The surface we are looking at lies near the C-terminus of a HicB family antitoxin, from a type II toxin-antitoxin system of Cytophagales. It combines a helical patch with a stretch of strand, and our binder, a nanobody, covered both. Every structure and binding effect here was inferred by computation, not observed in an experiment.

The target sequence: MPNKIGHEAHYNDGKHSVNVKLSLIEFEEDGLFFVYSPALDLTGYGKTHEEARDSYNVAMEEFIKYTTNKKTTAEVLANLGWNVSKKKRISAPSLSELLQSRVYLEEIFTEKQFRKTDEEVNIPSFA

The starting nanobody: QVQLVESGGGLVQAGGSLRLSCTASGRTFSIDDMAWFRQAPGKEREFLATVDVESGSTYYMDSVKGRFTISRDKGKNTVYLQMDSLKPEDTAVYYCTALDDEGDGTPYWGQGTQVTVSS

Predicted complex (target, then binder):
């Protein structure tokens, strides 16, 4: 029932928020470390893996805060290729769908030595 | 641990077809996606196609789109690559990969199977 990549879940304090599992792609290039979220199209980088992950975490937190504050979460996610239902259910695009829309992901798969890890993200209620 | 075993490689004449198989075993329940790559001697690895294990959704690189078809059999933890209209430039070692959501994030790789396309 829940979608594989973007688990649909309705929890927290009874509001329309979901906890989703998203893939992160990690790689090195030109002496830098990168952390990329294809589903959110967000990138962090740094001179170490830890710095790159911290950079990514900041970008993700700002994304969530901004879209929540502007009440644009559903529109932004839909523009990123997420499935957004009228009942506020959301699911992230599959890897195959992301490869079609994210040129950077295709480049990573073709040209980089990468690792794929996951993160849990809570998308606050939106409306 | 996940183990991947490819099979189906061989020698084939240009214009011919082959079907590769890749079977996953071990802790396969966490595999999200499976993919095919190839590497010709002296060249960098090339990504070819991927399939979402649960939904069957696929993606193909332009170099093989229309000639190769990736598919999976959920019940057998197996992914296939049907290769049609083969050309000498398709000669390479073909690797199956699996992406899971556990472990250290490193993709699992099979041992590879040789495909040789003669003119």
């Amino acid at each position: 029932m829940p979608n594989k990549i973007g688990h649909e879940a309705h929890y927290n304090d009874g509001k329309h928020s979901v906890n989703v599992k998203l893939s992160l792609i990690e790689f090195e290039e030109d002496g830098l470390f990168f952390v990329y979220s294809p589903a959110l199209d967000l990138t962090g980088y740094g001179k170490t893996h830890e710095e790159a992950r911290d950079s990514y975490n900041v970008a993700m937190e700002e994304f969530i805060k901004y879209t929540t504050n502007k009440k644009t979460t559903a529109e932004v996610l839909a523009n990123l290729g997420w499935n957004v239902s009228k009942k506020k259910r959301i699911s992230a695009p599959s890897l195959s769908e992301l490869l079609q829309s994210r040129v950077y992901l295709e480049e990573i798969f073709t040209e980089k030595q990468f690792r794929k890890t996951d993160e849990e993200v809570n998308i606050p209620s939106f409306a | 641990q996940v183990q991947l075993v490819e099979s189906g490689g061989g020698l084939v004449q240009a214009g011919g077809s082959l079907r590769l198989s890749c079977t996953a075993s071990g802790r396969t329940f966490s595999i999200d996606d499976m993919a095919w790559f190839r590497q010709a001697p002296g060249k960098e690895r090339e990504f070819l196609a991927t399939v979402d294990v649960e939904s069957g959704s696929t993606y193909y690189m332009d170099s093989v789109k229309g000639r190769f078809t990736i598919s999976r059999d959920k019940g057998k933890n197996t992914v296939y690559l049907q290769m049609d209209s083969l050309k000498p430039e398709d000669t390479a070692v073909y690797y199956c990969t699996a992406l899971d959501d556990e472990g250290d994030g490193t993709p699992y790789w099979g041992q590879g199977t040789q495909v040789t396309v003669s003119s």

Numbering runs sequentially along each chain, not by an antibody scheme. At the outset, the nanobody's CDR2 lay against target S96, L99 and Q100, while CDR3 followed target F114, R115 and K116. Each design was made from the parent sequence, meaning the best one so far.

The first design, S57D+G105T, was predicted to be very harmful. In the parent sequence, binder S57 made a backbone hydrogen bond to target S96, and binder G105 paired backbone to backbone with target K116. The mutant could not be placed reliably, so there were no new contacts to explain the loss.

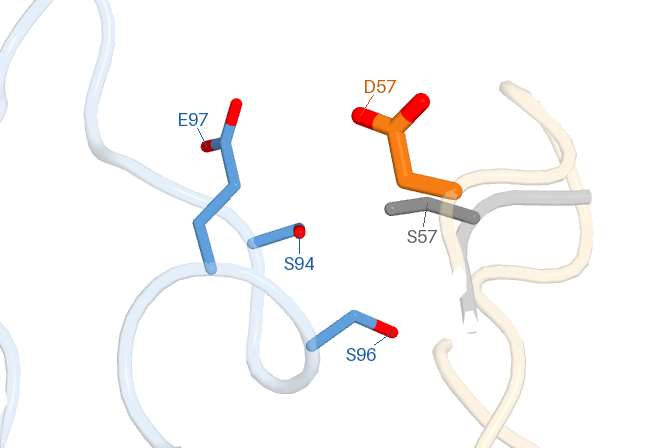
S57D is shown near target S94, S96 and E97, with the old side chain gray, the new one orange and the target blue. Only one of the repeated predictions is pictured each time, with dashes for its possible hydrogen bonds; the text counts only contacts that most of the models share.

D104N+G105F was also predicted to be very harmful. Binder D104 had bonded through its backbone to target R115, beside the G105 pairing. No dependable pose emerged, but this stretch of CDR3 may need glycine's flexibility to follow the strand.

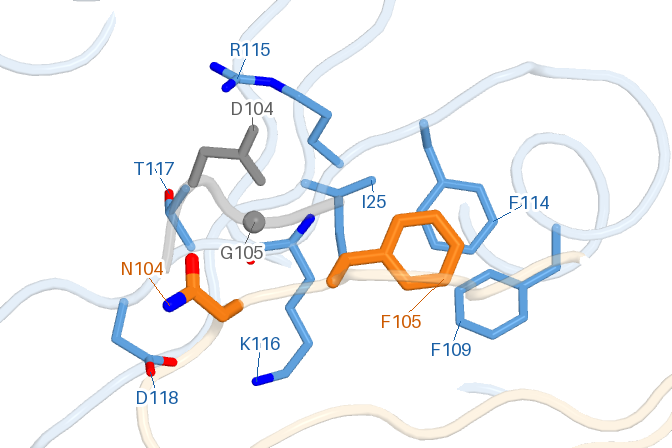
D104N+G105F is laid onto the earlier pose, near target F109 and F114 through D118.

For L99N+D104E, the prediction was severe harm. Binder L99 had rested against target F109 and K116. A polar asparagine plausibly suits that aromatic neighbour less well than leucine, though the binding geometry was too uncertain to tell.

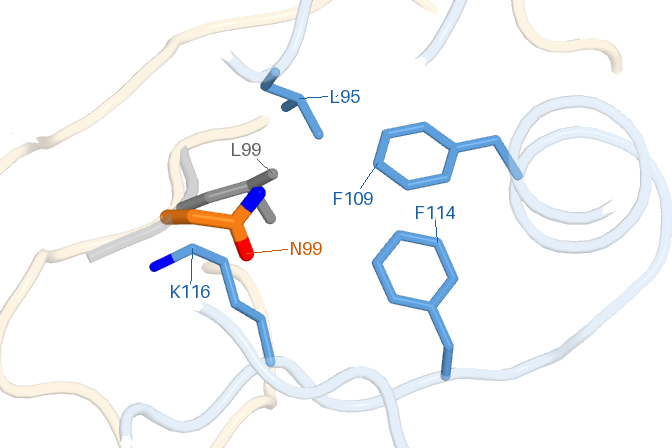
Binder L99N is laid onto the earlier pose, among target L95, F109, F114 and K116.

Next came Y59F+G105Q, predicted to be strongly harmful. Phenylalanine lacks the hydroxyl of binder Y59, which had hydrogen-bonded to target E106, and the CDR3 glycine was again replaced. Without a credible complex, the two effects could not be traced.

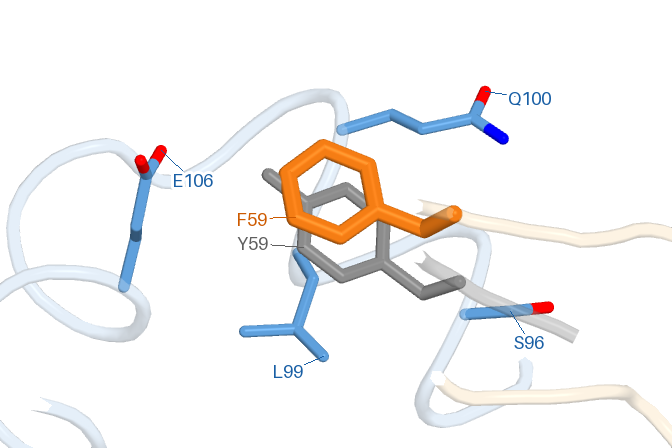
Y59F is shown with target S96, L99, Q100 and E106.

The design G105P+T106W was predicted to be very harmful. Binder T106 had only grazed target R115, while proline at 105 restricts the backbone and removes its amide hydrogen. That could have disrupted pairing with the strand, but the mutant's placement was unresolved.

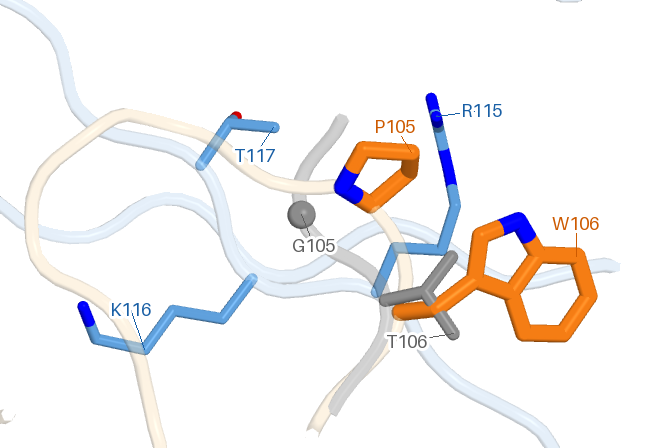
G105P+T106W is laid onto the earlier pose, beside target R115, K116 and T117.

With S57K+D104I, the predicted effect was again highly harmful. The mutations put a long, positive side chain where the binder had bonded to target S96, and removed an acid beside target R115. No trustworthy pose showed which mattered.

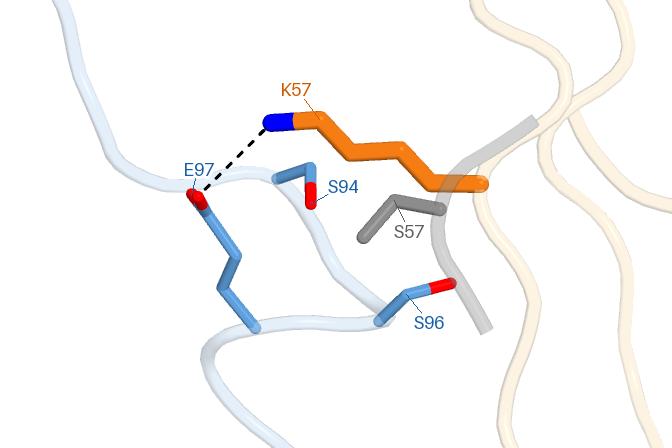
S57K is shown near target S94, S96 and E97.

The design D33L+T106W was predicted to be very helpful. Binder D33 had leaned on target L95, and leucine kept that contact while reaching target F109. Binder W106 lay against target F109 and F114 and hydrogen-bonded to the F109 backbone. Covering this hydrophobic patch with nonpolar side chains probably drove the gain, though neither mutation was tested alone. Elsewhere, binder D52 and T58 gained backbone bonds to target S96 and Q100, while binder F47 lost its packing. This became the parent sequence.

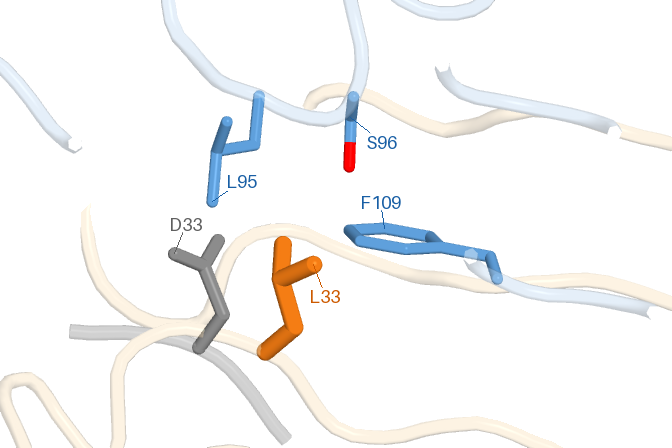
D33L is shown with target L95, S96 and F109.

On that background, T58N+D104G was predicted to be very harmful. In the new parent sequence, binder D104 formed a salt bridge with target R115, which glycine could not make. Binder N58 lost the backbone bond to target Q100. The design thus gave up a polar anchor on both helix and strand, a likely source of the damage.

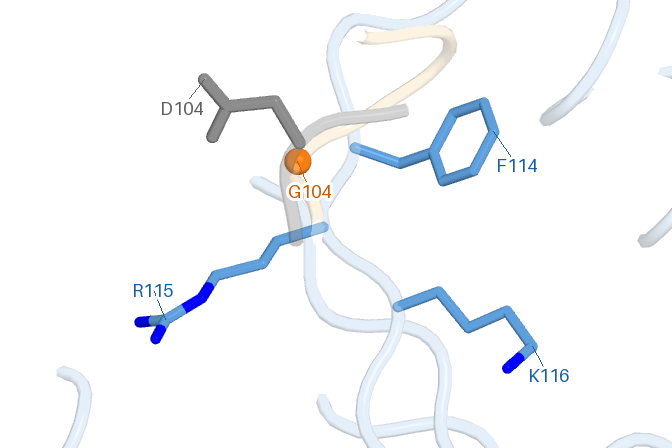
D104G is shown beside target F114, R115 and K116.

D32E+G105E came out as strongly harmful in the prediction. Binder E32 kept the salt bridge to target K116 and touched L95, but approached the like charge of target D118. Binder E105 kept the backbone pairing, by now with target F114, and added contacts with Q113 and F114, yet binder W106 lost its hydrogen bond. Repulsion and a disturbed tryptophan may have outweighed the additions.

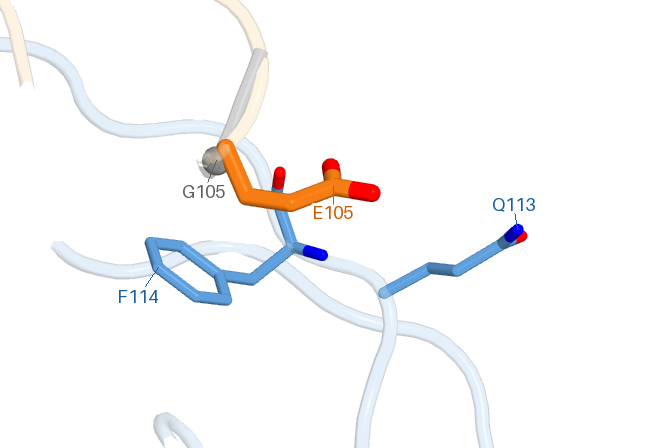
G105E is shown with target Q113 and F114.

The pair S57T+G103V was predicted to be harmless, leaving things about level. Binder T57 kept its backbone bond to target S96 and added packing on S96 and E97, while binder V103 retained glycine's pairing with target K116. Gains and losses nearby may have cancelled, and the parent sequence stayed as it was.

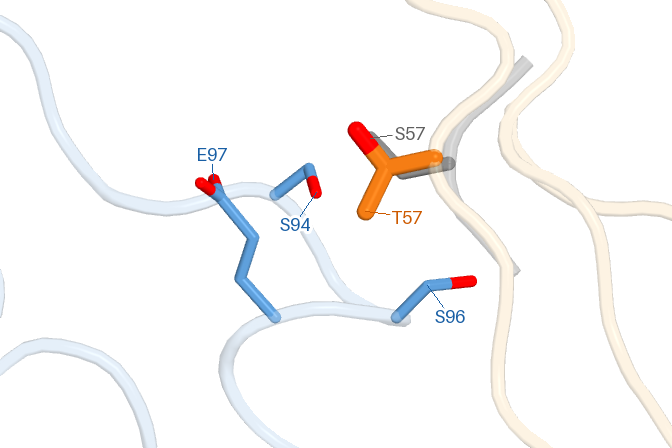
S57T is shown near target S94, S96 and E97.

For D52G+Y59D, the predicted result was very harmful. Glycine gave up binder D52's contact with target S94 and its bond to S96. At binder position 59, a tyrosine that had packed against and bonded to target E106 became an acid close to that glutamate, presumably turning attraction into repulsion.

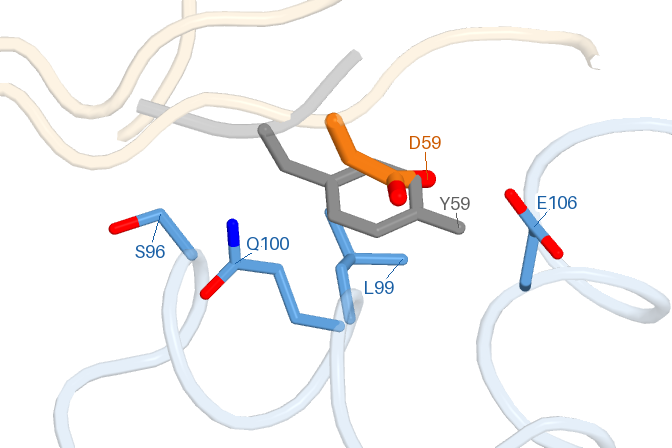
Y59D is shown with target S96, L99, Q100 and E106.

Then came T50K+S57W, predicted to be severely harmful. Binder T50 had sat at the fringe of target S96 and L99, with binder S57 bonded to S96. Two much larger side chains may have crowded the helix, although no reliable complex was available to confirm it.

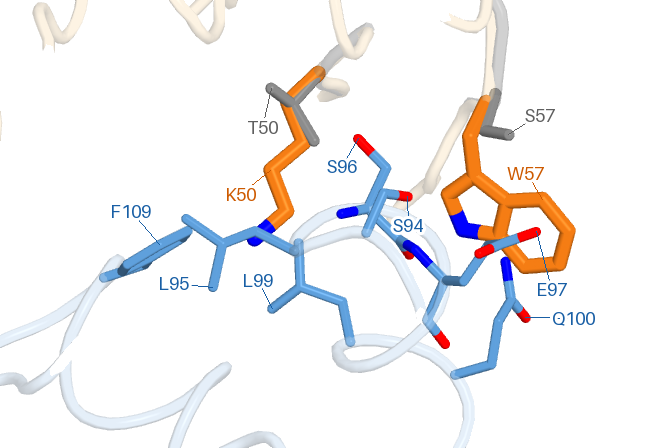
T50K+S57W is laid onto the earlier pose, near target S94 through E97, L99, Q100 and F109.

D32N+D52G was likewise predicted to be very harmful. Neutral asparagine at binder position 32 lost the salt bridge to target K116, and G52 again let go of target S94 and S96. Both designs containing D52G fared badly, suggesting a role for that aspartate without isolating it.

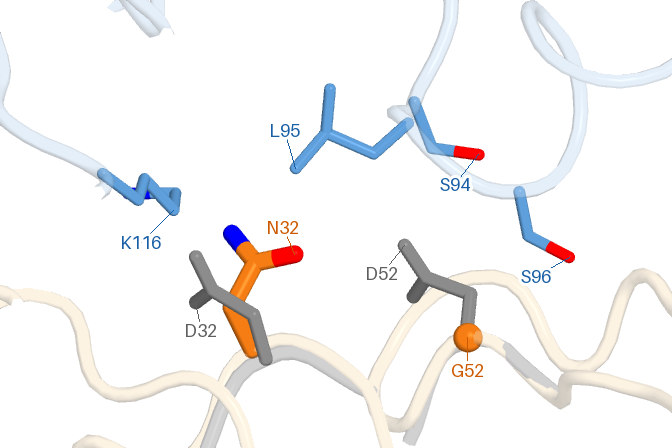
D32N+D52G is shown with target S94, L95, S96 and K116.

The prediction for S55R+Y59R was strongly harmful. Binder R55 settled against target S94, which serine had scarcely reached. But R59 kept only target Q100, losing tyrosine's contacts with L99 and E106, and binder T58 lost its backbone bond. Apparently a positive charge near target E106 was no substitute for the aromatic ring.

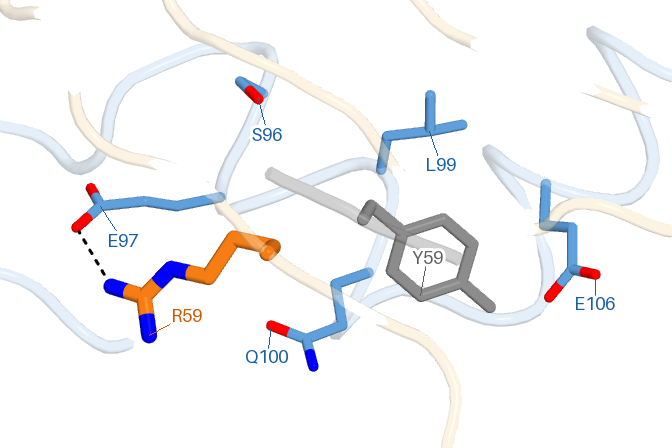
Y59R is shown among target S96, E97, L99, Q100 and E106.

The pair S57A+E102D was predicted to be helpful. Binder A57 kept the backbone bond to target S96 and added packing on E97, while the shorter D102 withdrew from target T117. Binder T50 engaged target S96 and L99, and binder F47 regained target F109 as L33 lost it. A closer fit of CDR2 might explain the gain, but the harmless S57T design showed similar shifts, so the contacts did not settle it. This became the parent sequence.

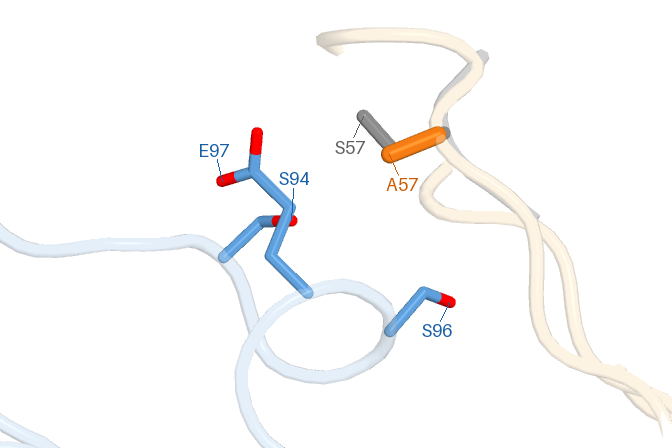
S57A is shown near target S94, S96 and E97.

From there, D102E+W106E was predicted to be very harmful. The restored binder E102 only brushed target D118. Glutamate at binder position 106 touched target R115 but lost tryptophan's packing on F109 and F114, along with its hydrogen bond. Since E102 had served in an earlier parent sequence, uncovering those phenylalanines was probably the larger cost.

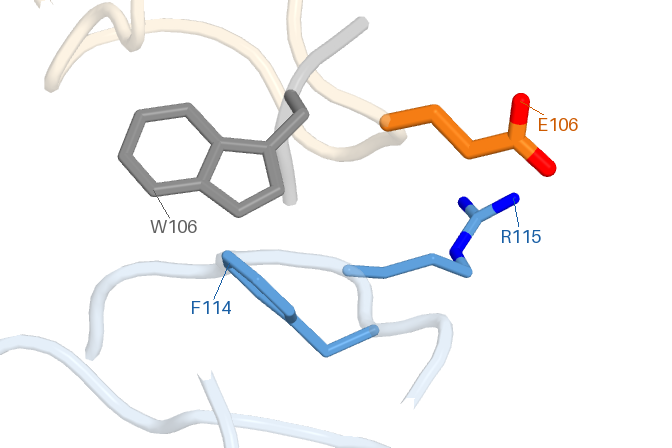
W106E is shown beside target F114 and R115, with the old binder laid onto the new pose.

The best design overall carried D33L+S57A+E102D+T106W. Together these mutations were predicted to be very helpful relative to the start, and the interface was modelled with confidence.

Its sequence: QVQLVESGGGLVQAGGSLRLSCTASGRTFSIDLMAWFRQAPGKEREFLATVDVESGATYYMDSVKGRFTISRDKGKNTVYLQMDSLKPEDTAVYYCTALDDDGDGWPYWGQGTQVTVSS

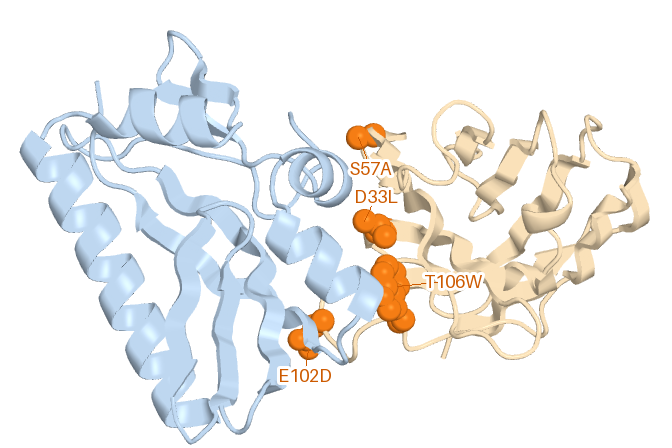
The whole final complex is shown with the target pale blue, the binder pale orange and the side chains that differ from the start as orange spheres.

So what did this target want from a binder? The predictions favored hydrophobic cover for target L95, F109 and F114, supplied by leucines at binder positions 33 and 99 and tryptophan at 106. Along the strand, they favored backbone pairing through CDR3, with glycine at 105, and aspartates at binder positions 32 and 104 to meet target K116 and R115. On the helical side, they favored binder Y59 for its ring and hydroxyl, D52 for hydrogen bonds around target S94 and S96, and small residues at binder positions 50 and 57.

Mutations always came in pairs, so these individual preferences remained inferences. With that caution, the predictions argued against replacing binder G105, stripping the acids from 32, 52 or 104, putting bulk or charge at 50 and 57, or trading the aromatic rings at 59 and 106 for charged side chains.